The target is nucleoid-associated protein F4048_01025 from Gammaproteobacteria: MKKINDLGDFLGQAQQMQAHMQQLQSEITKTEVVGESGAGLVRLTMNGAHEVLKVSVDPSLMNPEESEILEELIAAAANDAARRVEAAHQKKMSEMAGGLGGLGGLARKLSG

Starting antibody Fv, with heavy (HC) and light (LC) chains each numbered sequentially: VH: EVQLVESGGGLVQPDGSLRLSCAVSGYIKSKLIQDNWIRQTPGKGLEWVASVLLKNKINYNPSVKGRITISRDGSKNTFYLQMNSLRAEDTAVYYCAKMDVLLSPGGFDVWGQGTLVTVSS VL: DIQLTQSPSSLSASVGDRVTITCRASKSVSSGSRDYLNWYQQKPGRAPKLLIYAASSLQSGVPSRFSGSGSGTDFTLTISSLQPEDFATYYCQQNRAHPFTFGQGTKVEIK

The predicted pose of the binder on its target:
């Protein structure tokens, strides 16, 4: 009877942890960053899932003579956005590591 | 390596004109470079004067109020500063400088040696 | 116009000292997690030399004893162990908005 009750408590807390992790991942995926290139001539919005949501291009690049430069700037803005997404992920992972101490205490309780 | 050499400085009377040139040599790796003029006086320090990035992206310090024009030749191996209606406050050492803006933002990472412009009566 | 104010205007220091110079902007020079603040060294009779760009990025060829920090309106240049070749004037500069502007300079002299 005690082993069954302890297992039920562990599974309940594990399910709460799973729900918390899903909420955290949703927050990470919704986070938006703006990558830039060409001193702001190109701006690119990307979310935590690495989806490009918007590209904004300065009118000075809207002509055939500047097409090669525009292509370079879009690539550079996308790479900048990806670096900013990675930085945001690292910040959230650090916050999650600080929150995991409670689950460690549960694991010790069950082993004991 | 990239080198910049200014020329065209000298003594000029008030209300006169000068054209400064910046000769560019060496290989430039970046695909998007802003060309700039920056001037310096012993008392005022450094003052950015003008920049050109693209045909439609030219900027001037308001302090030069349409008396100064920056331009590039078609090869981009030389760029210029045309200075008209010169005044005593335009006396300075003039530097040309380049800023890489392919990614946001570099600093002025290549400078010329400077050319002195003296405006005196 | 964004005004940059450096502090101190001058300082005297010995070889080996840790030196800090501050730059305060009248408006934020940061946007989108980027800091549009650069640092230069200038010796008499020479053009300025870029040390730090984007507040904290070390320019190629610059010794690692130079470092930059800060964001928004408050920035710091640090020289961790002053060397004889570091006696010069130091400038901050913003390229967030036109007109680009420089601080008034900080002269670092030998004590």

All structures and binding effects here were predicted by computation, not measured in a lab.

## Variant 1

The takeaway for HC L102N + HC S104P + LC S33T was that predicted binding deteriorated sharply. In the parent, HC Leu102 in CDR-H3 formed a backbone hydrogen bond with target Gly38. A nearby proline may have distorted that loop, but the variant could not be placed reliably on the target, so the cause stayed open.

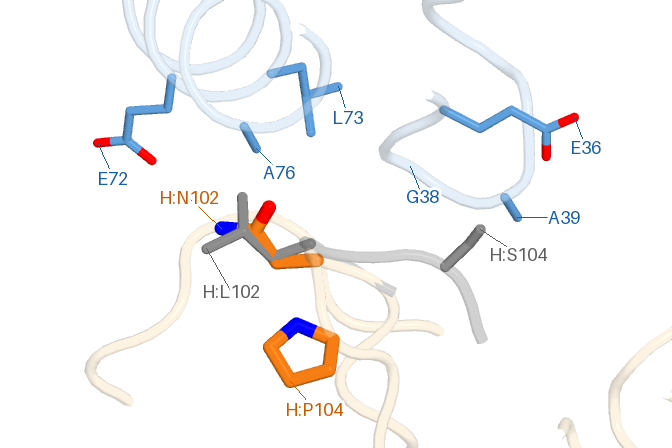
HC L102N + HC S104P near target Glu36, Gly38 and Ala76, with old side chains gray, new ones orange and target residues blue. In every panel, a dashed line is a polar contact in that particular model; the discussion ignores those that don't recur across predictions.

## Variant 2

Modelled binding for HC K31Q + HC N56S + HC K57A + HC L103V seemed weaker than the parent's. The edits removed lysines that had paired with target acids: HC Lys31 in CDR-H1 with Glu72, and HC Lys57 in CDR-H2 with Asp58. Losing those charges plausibly hurt, though the new structure was too uncertain to tell.

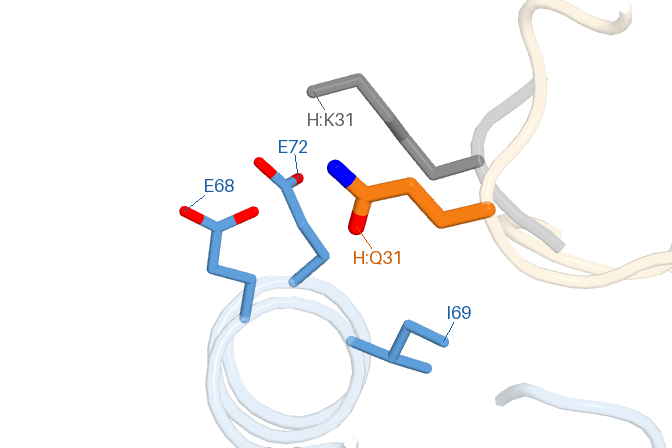
HC K31Q beside target Glu68, Ile69 and Glu72.

## Variant 3

The computed outcome of HC V101T + LC S31R + LC R34K was no real change in binding, so the parent stayed. In CDR-L1, LC Arg31 gained a salt bridge to target Glu36 but approached target Arg43, so attraction and repulsion may have cancelled. LC Lys34 preserved the bridge to target Asp80, and HC Thr101 kept the backbone bond to target Gly38.

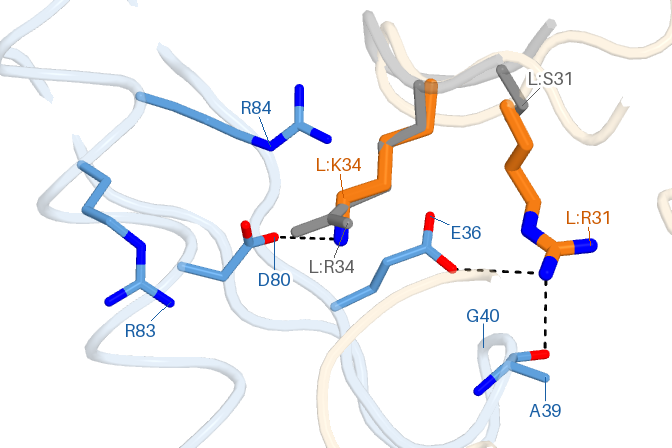
LC R34K + LC S31R with target Glu36, Ala39, Asp80 and Arg84.

## Variant 4

HC K55P + HC N56T + LC G32Y was expected to strengthen the complex, and became the parent. LC Gly32 had only grazed the target, whereas tyrosine lay against target Val34 and Arg43. An aromatic ring suits both a valine and the flat end of an arginine. That may have outweighed losing the salt bridge from HC Lys55 to target Glu65, although no edit was tested alone.

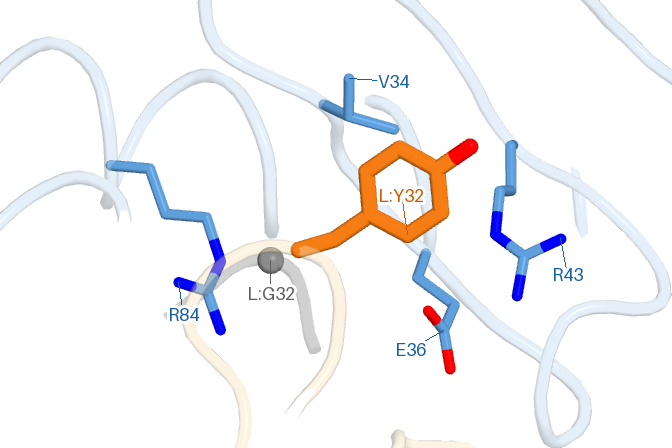
LC G32Y with target Val34, Glu36, Arg43 and Arg84.

## Variant 5

HC P55S + LC S30E + LC S33K + LC Y36Q was predicted to come out far behind the parent. LC Tyr36 had hydrogen-bonded to target Glu36, while the shorter glutamine made no lasting contact. LC Lys33 lacked the serine's backbone bond to target Arg84, and the unedited LC Arg34 lost contacts with target Val34 and Glu36. This suggested a general loosening of CDR-L1.

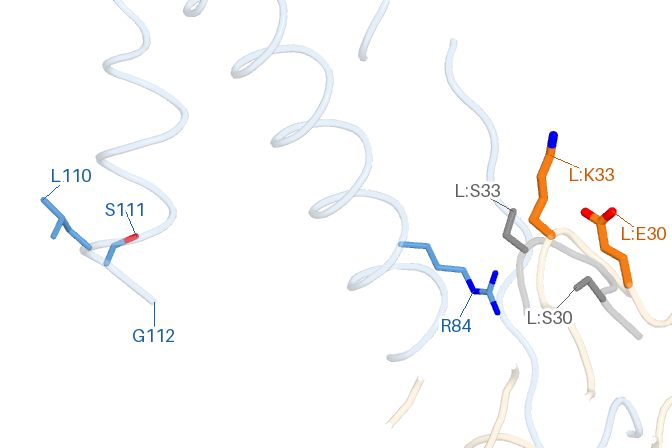
LC S33K + LC S30E with target Arg84, Leu110, Ser111 and Gly112.

## Variant 6

For HC L32Y + HC S104G + LC Y32W, the takeaway was a steep fall in predicted binding. HC Leu32 had rested on Leu73 in a target helix, but tyrosine found no stable contact, perhaps because it was too bulky. LC Trp32 kept target Val34 but lost Arg43. The backbone bond from HC Leu102 to target Gly38 also disappeared, as did the salt bridge from HC Lys31 to target Glu72.

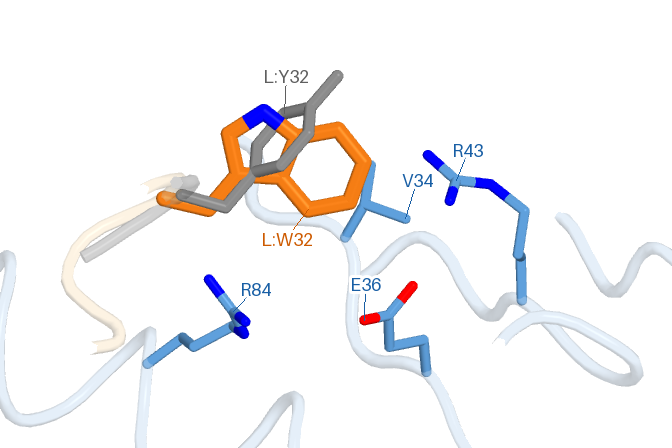
LC Y32W near target Val34, Arg43 and Arg84, with the old binder laid onto the new pose.

## Variant 7

Computed binding for HC L32A + HC D100N + HC L103T seemed stronger than the parent's, and these edits were carried forward. HC Ala32 sat against target Ile69 instead of Leu73. HC Ser30 and the backbone of HC Lys31 now hydrogen-bonded to target Glu72, replacing the lysine's salt bridge. The smaller alanine may have let CDR-H1 settle against the helix.

Neither new CDR-H3 residue touched the target consistently, though removing HC Asp100's charge could have helped near an acidic surface.

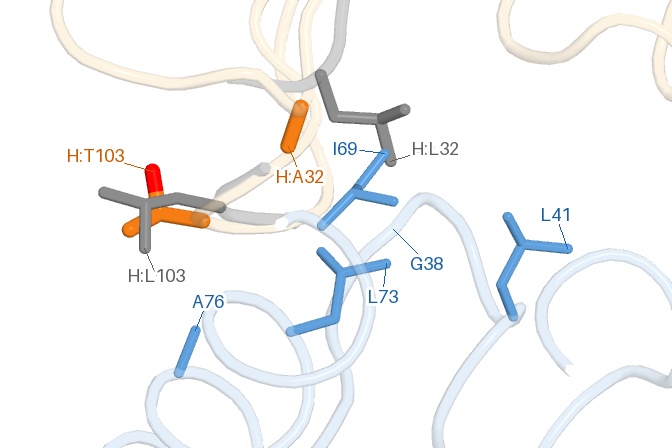
HC L32A + HC L103T with target Ile69, Leu73 and Ala76.

## Variant 8

The predicted outcome of HC L53I + HC L102I + HC S104D + LC Y32V was a loss of binding strength. In the new parent, HC Ser104 hydrogen-bonded to target Glu36. Aspartate put a like charge beside that acid, while LC Val32 gave up the tyrosine's packing against target Val34 and Arg43. Either could have outweighed the closer contact between HC Ile53 and target Leu41.

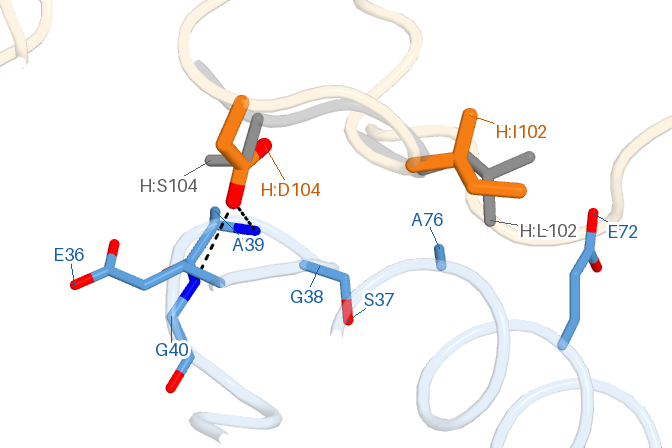
HC S104D + HC L102I with target Glu36, Ala39, Glu72 and Ala76.

## Variant 9

HC L53N + HC S104D + LC Y32F was expected to weaken the complex. This time HC Asp104 formed a salt bridge with target Arg84, but it sat near target Asp80 and again lost the bond to Glu36. LC Phe32 packed against target Val34 but not Arg43, hinting that the tyrosine hydroxyl helped position the ring. In CDR-H2, HC Asn53 bonded to the backbone of target Gly38, while HC Leu54 slipped off target Ser60 and Leu61.

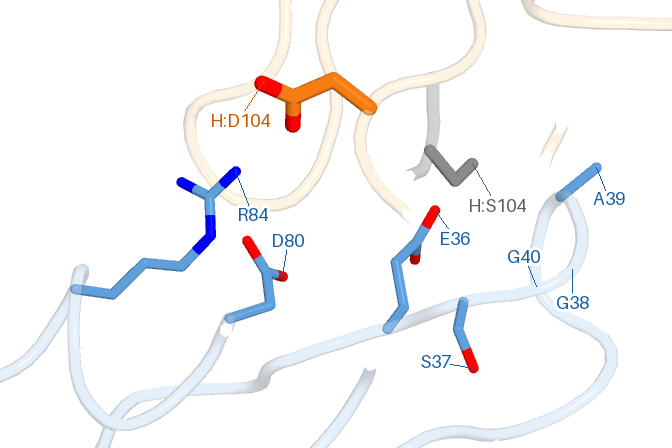
HC S104D with target Glu36, Asp80 and Arg84.

## Variant 10

In the predictions, HC T56S + HC L102I + LC S33D + LC R34Y came out behind the parent. LC Arg34 had formed salt bridges with target Glu36 and Asp80. Tyrosine offered hydrogen bonds instead, probably a poorer match for two acids. HC Ile102 also only brushed target Glu72 and Ala76, although the same edit had preserved that packing in variant 8.

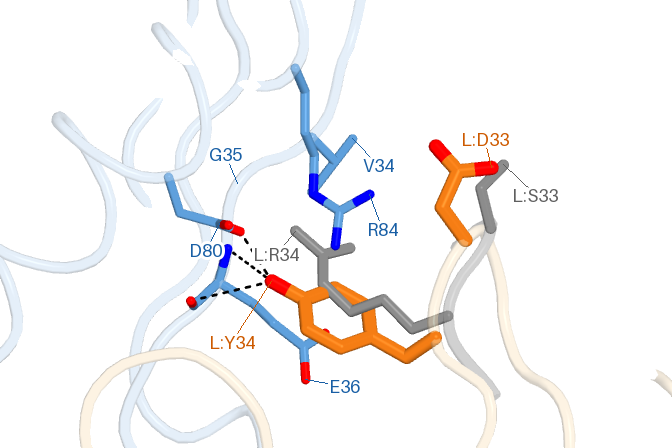
LC R34Y + LC S33D with target Val34, Glu36, Asp80 and Arg84.

## Variant 11

The takeaway for HC S30N + HC I58L + HC G106A + HC G107Y was that predicted binding improved, making this the parent. HC Ala106 set its methyl group against Ala39 in a target loop, where glycine had made no lasting contact. HC Asn30 traded the serine's hydrogen bond to target Glu72 for packing. Elsewhere, HC Ala32 gained a backbone bond to that glutamate and contact with target Leu73, and HC Thr56 bonded to the backbone of target Ser60.

HC Leu58 and HC Tyr107 did not engage the target. Replacing two glycines may have stiffened CDR-H3, but the contributions could not be separated.

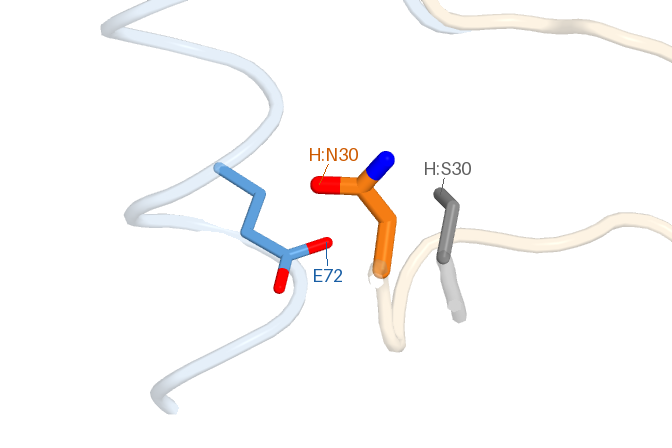
HC S30N beside target Glu72.

## Variant 12

Modelled binding for HC N30E + HC L102A + HC T103I + LC Y32D seemed weaker than the parent's. LC Asp32 gained a salt bridge to target Arg43, but sacrificed the ring's packing and lay near the negative target Glu36. HC Ala102 barely reached target Ala76, where leucine had rested, and HC Glu30 only grazed target Glu72. The new ion pair apparently could not make up for the lost packing.

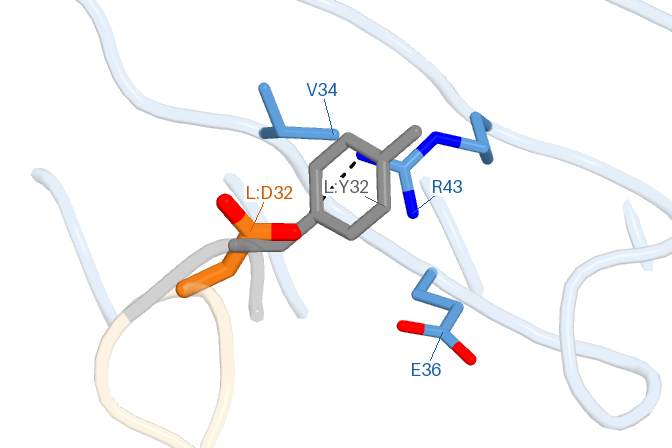
LC Y32D with target Val34, Glu36 and Arg43.

## Variant 13

The computed outcome of HC N30S + HC T56N + HC A106P was a drop in binding. Yet each position kept its target partner: HC Ser30 had Glu72, HC Asn56 had Ser60, and HC Pro106 had Ala39. Elsewhere, HC Ala32 lost target Ile69 and HC Lys57 lost target Leu41, while other packing appeared. The contacts did not clearly explain this result.

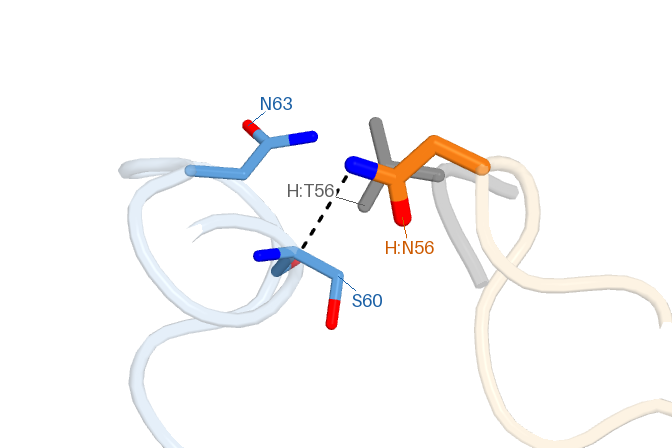
HC T56N near target Ser60 and Asn63.

## Variant 14

HC A32I + HC T56N + LC S31Y was expected to weaken the complex greatly. HC Ile32 still touched target Ile69 and Leu73, but the backbone bonds from HC positions 31 and 32 to target Glu72 were gone. The larger, branched side chain may have pushed CDR-H1 away from the helix. New packing between LC Tyr31 and target Arg43 did not rescue the variant.

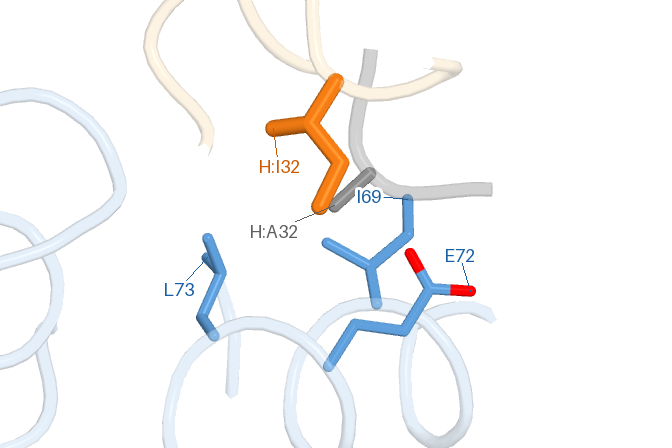
HC A32I with target Ile69, Glu72 and Leu73.

## Variant 15

HC S104D + LC R34F + LC Y36V was predicted to finish far behind the parent. HC Ser104 and LC Tyr36 had both hydrogen-bonded to target Glu36, and the edits removed those bonds while placing an aspartate beside it. LC Phe34 kept contact with target Arg84 but could not form the salt bridge to target Asp80. Stripping these acids of their partners was the likely cause.

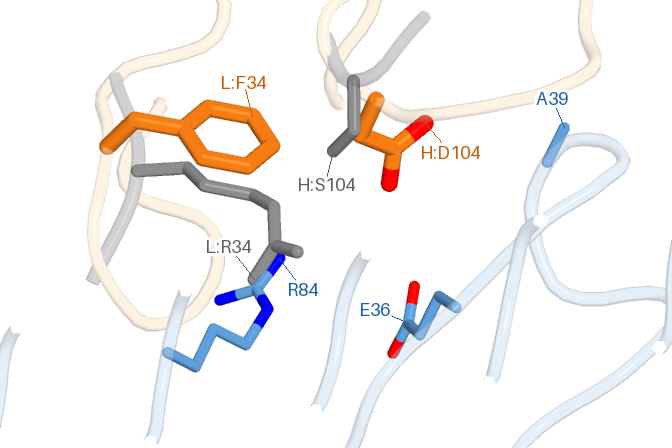
LC R34F + HC S104D near target Glu36, Ala39 and Arg84, with the old binder laid onto the new pose.

## What the predictions favored

The best design overall was variant 11: VH: EVQLVESGGGLVQPDGSLRLSCAVSGYIKNKAIQDNWIRQTPGKGLEWVASVLLPTKLNYNPSVKGRITISRDGSKNTFYLQMNSLRAEDTAVYYCAKMNVLTSPAYFDVWGQGTLVTVSS VL: DIQLTQSPSSLSASVGDRVTITCRASKSVSSYSRDYLNWYQQKPGRAPKLLIYAASSLQSGVPSRFSGSGSGTDFTLTISSLQPEDFATYYCQQNRAHPFTFGQGTKVEIK

It carried HC S30N + HC L32A + HC K55P + HC N56T + HC I58L + HC D100N + HC L103T + HC G106A + HC G107Y + LC G32Y. Its predicted binding was far better than the starting design's, with moderate confidence in the modelled interface.

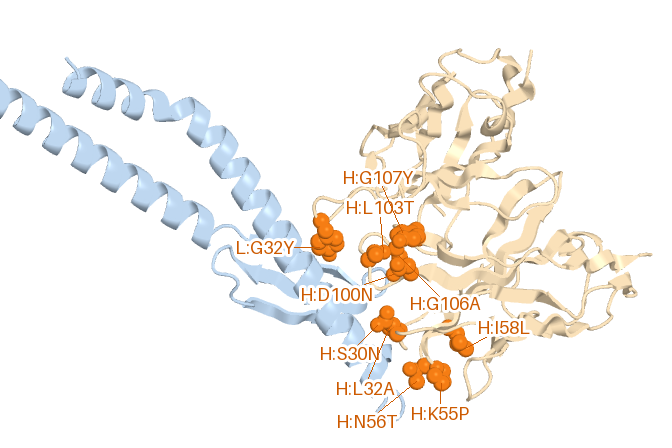
The whole final complex, with the target pale blue, the binder pale orange and side chains that differ from the start as orange spheres.

Because edits always came in groups, the preferences at single positions were inferences. On the light chain, the predictions favored tyrosine at LC 32 to cover target Val34 and Arg43, a positive side chain at LC 34 for target Asp80, and LC Tyr36 as a hydrogen-bond donor to target Glu36.

In CDR-H3 they favored the small, neutral HC Ser104 as another donor to that glutamate. Around it, the backbone of HC Val101 held target Gly38, while the nonpolar HC Leu102 and HC Ala106 met target Ala76 and Ala39. In CDR-H2, HC Thr56 and HC Lys57 engaged target Ser60 and Leu41. In CDR-H1, alanine at HC 32 seemed small enough to touch target Ile69 and Leu73 while letting the backbone reach target Glu72.

The predictions argued against bulk at HC 32, acids at HC 104 or LC 32, an uncharged ring at LC 34, and replacing either LC Tyr32 or LC Tyr36.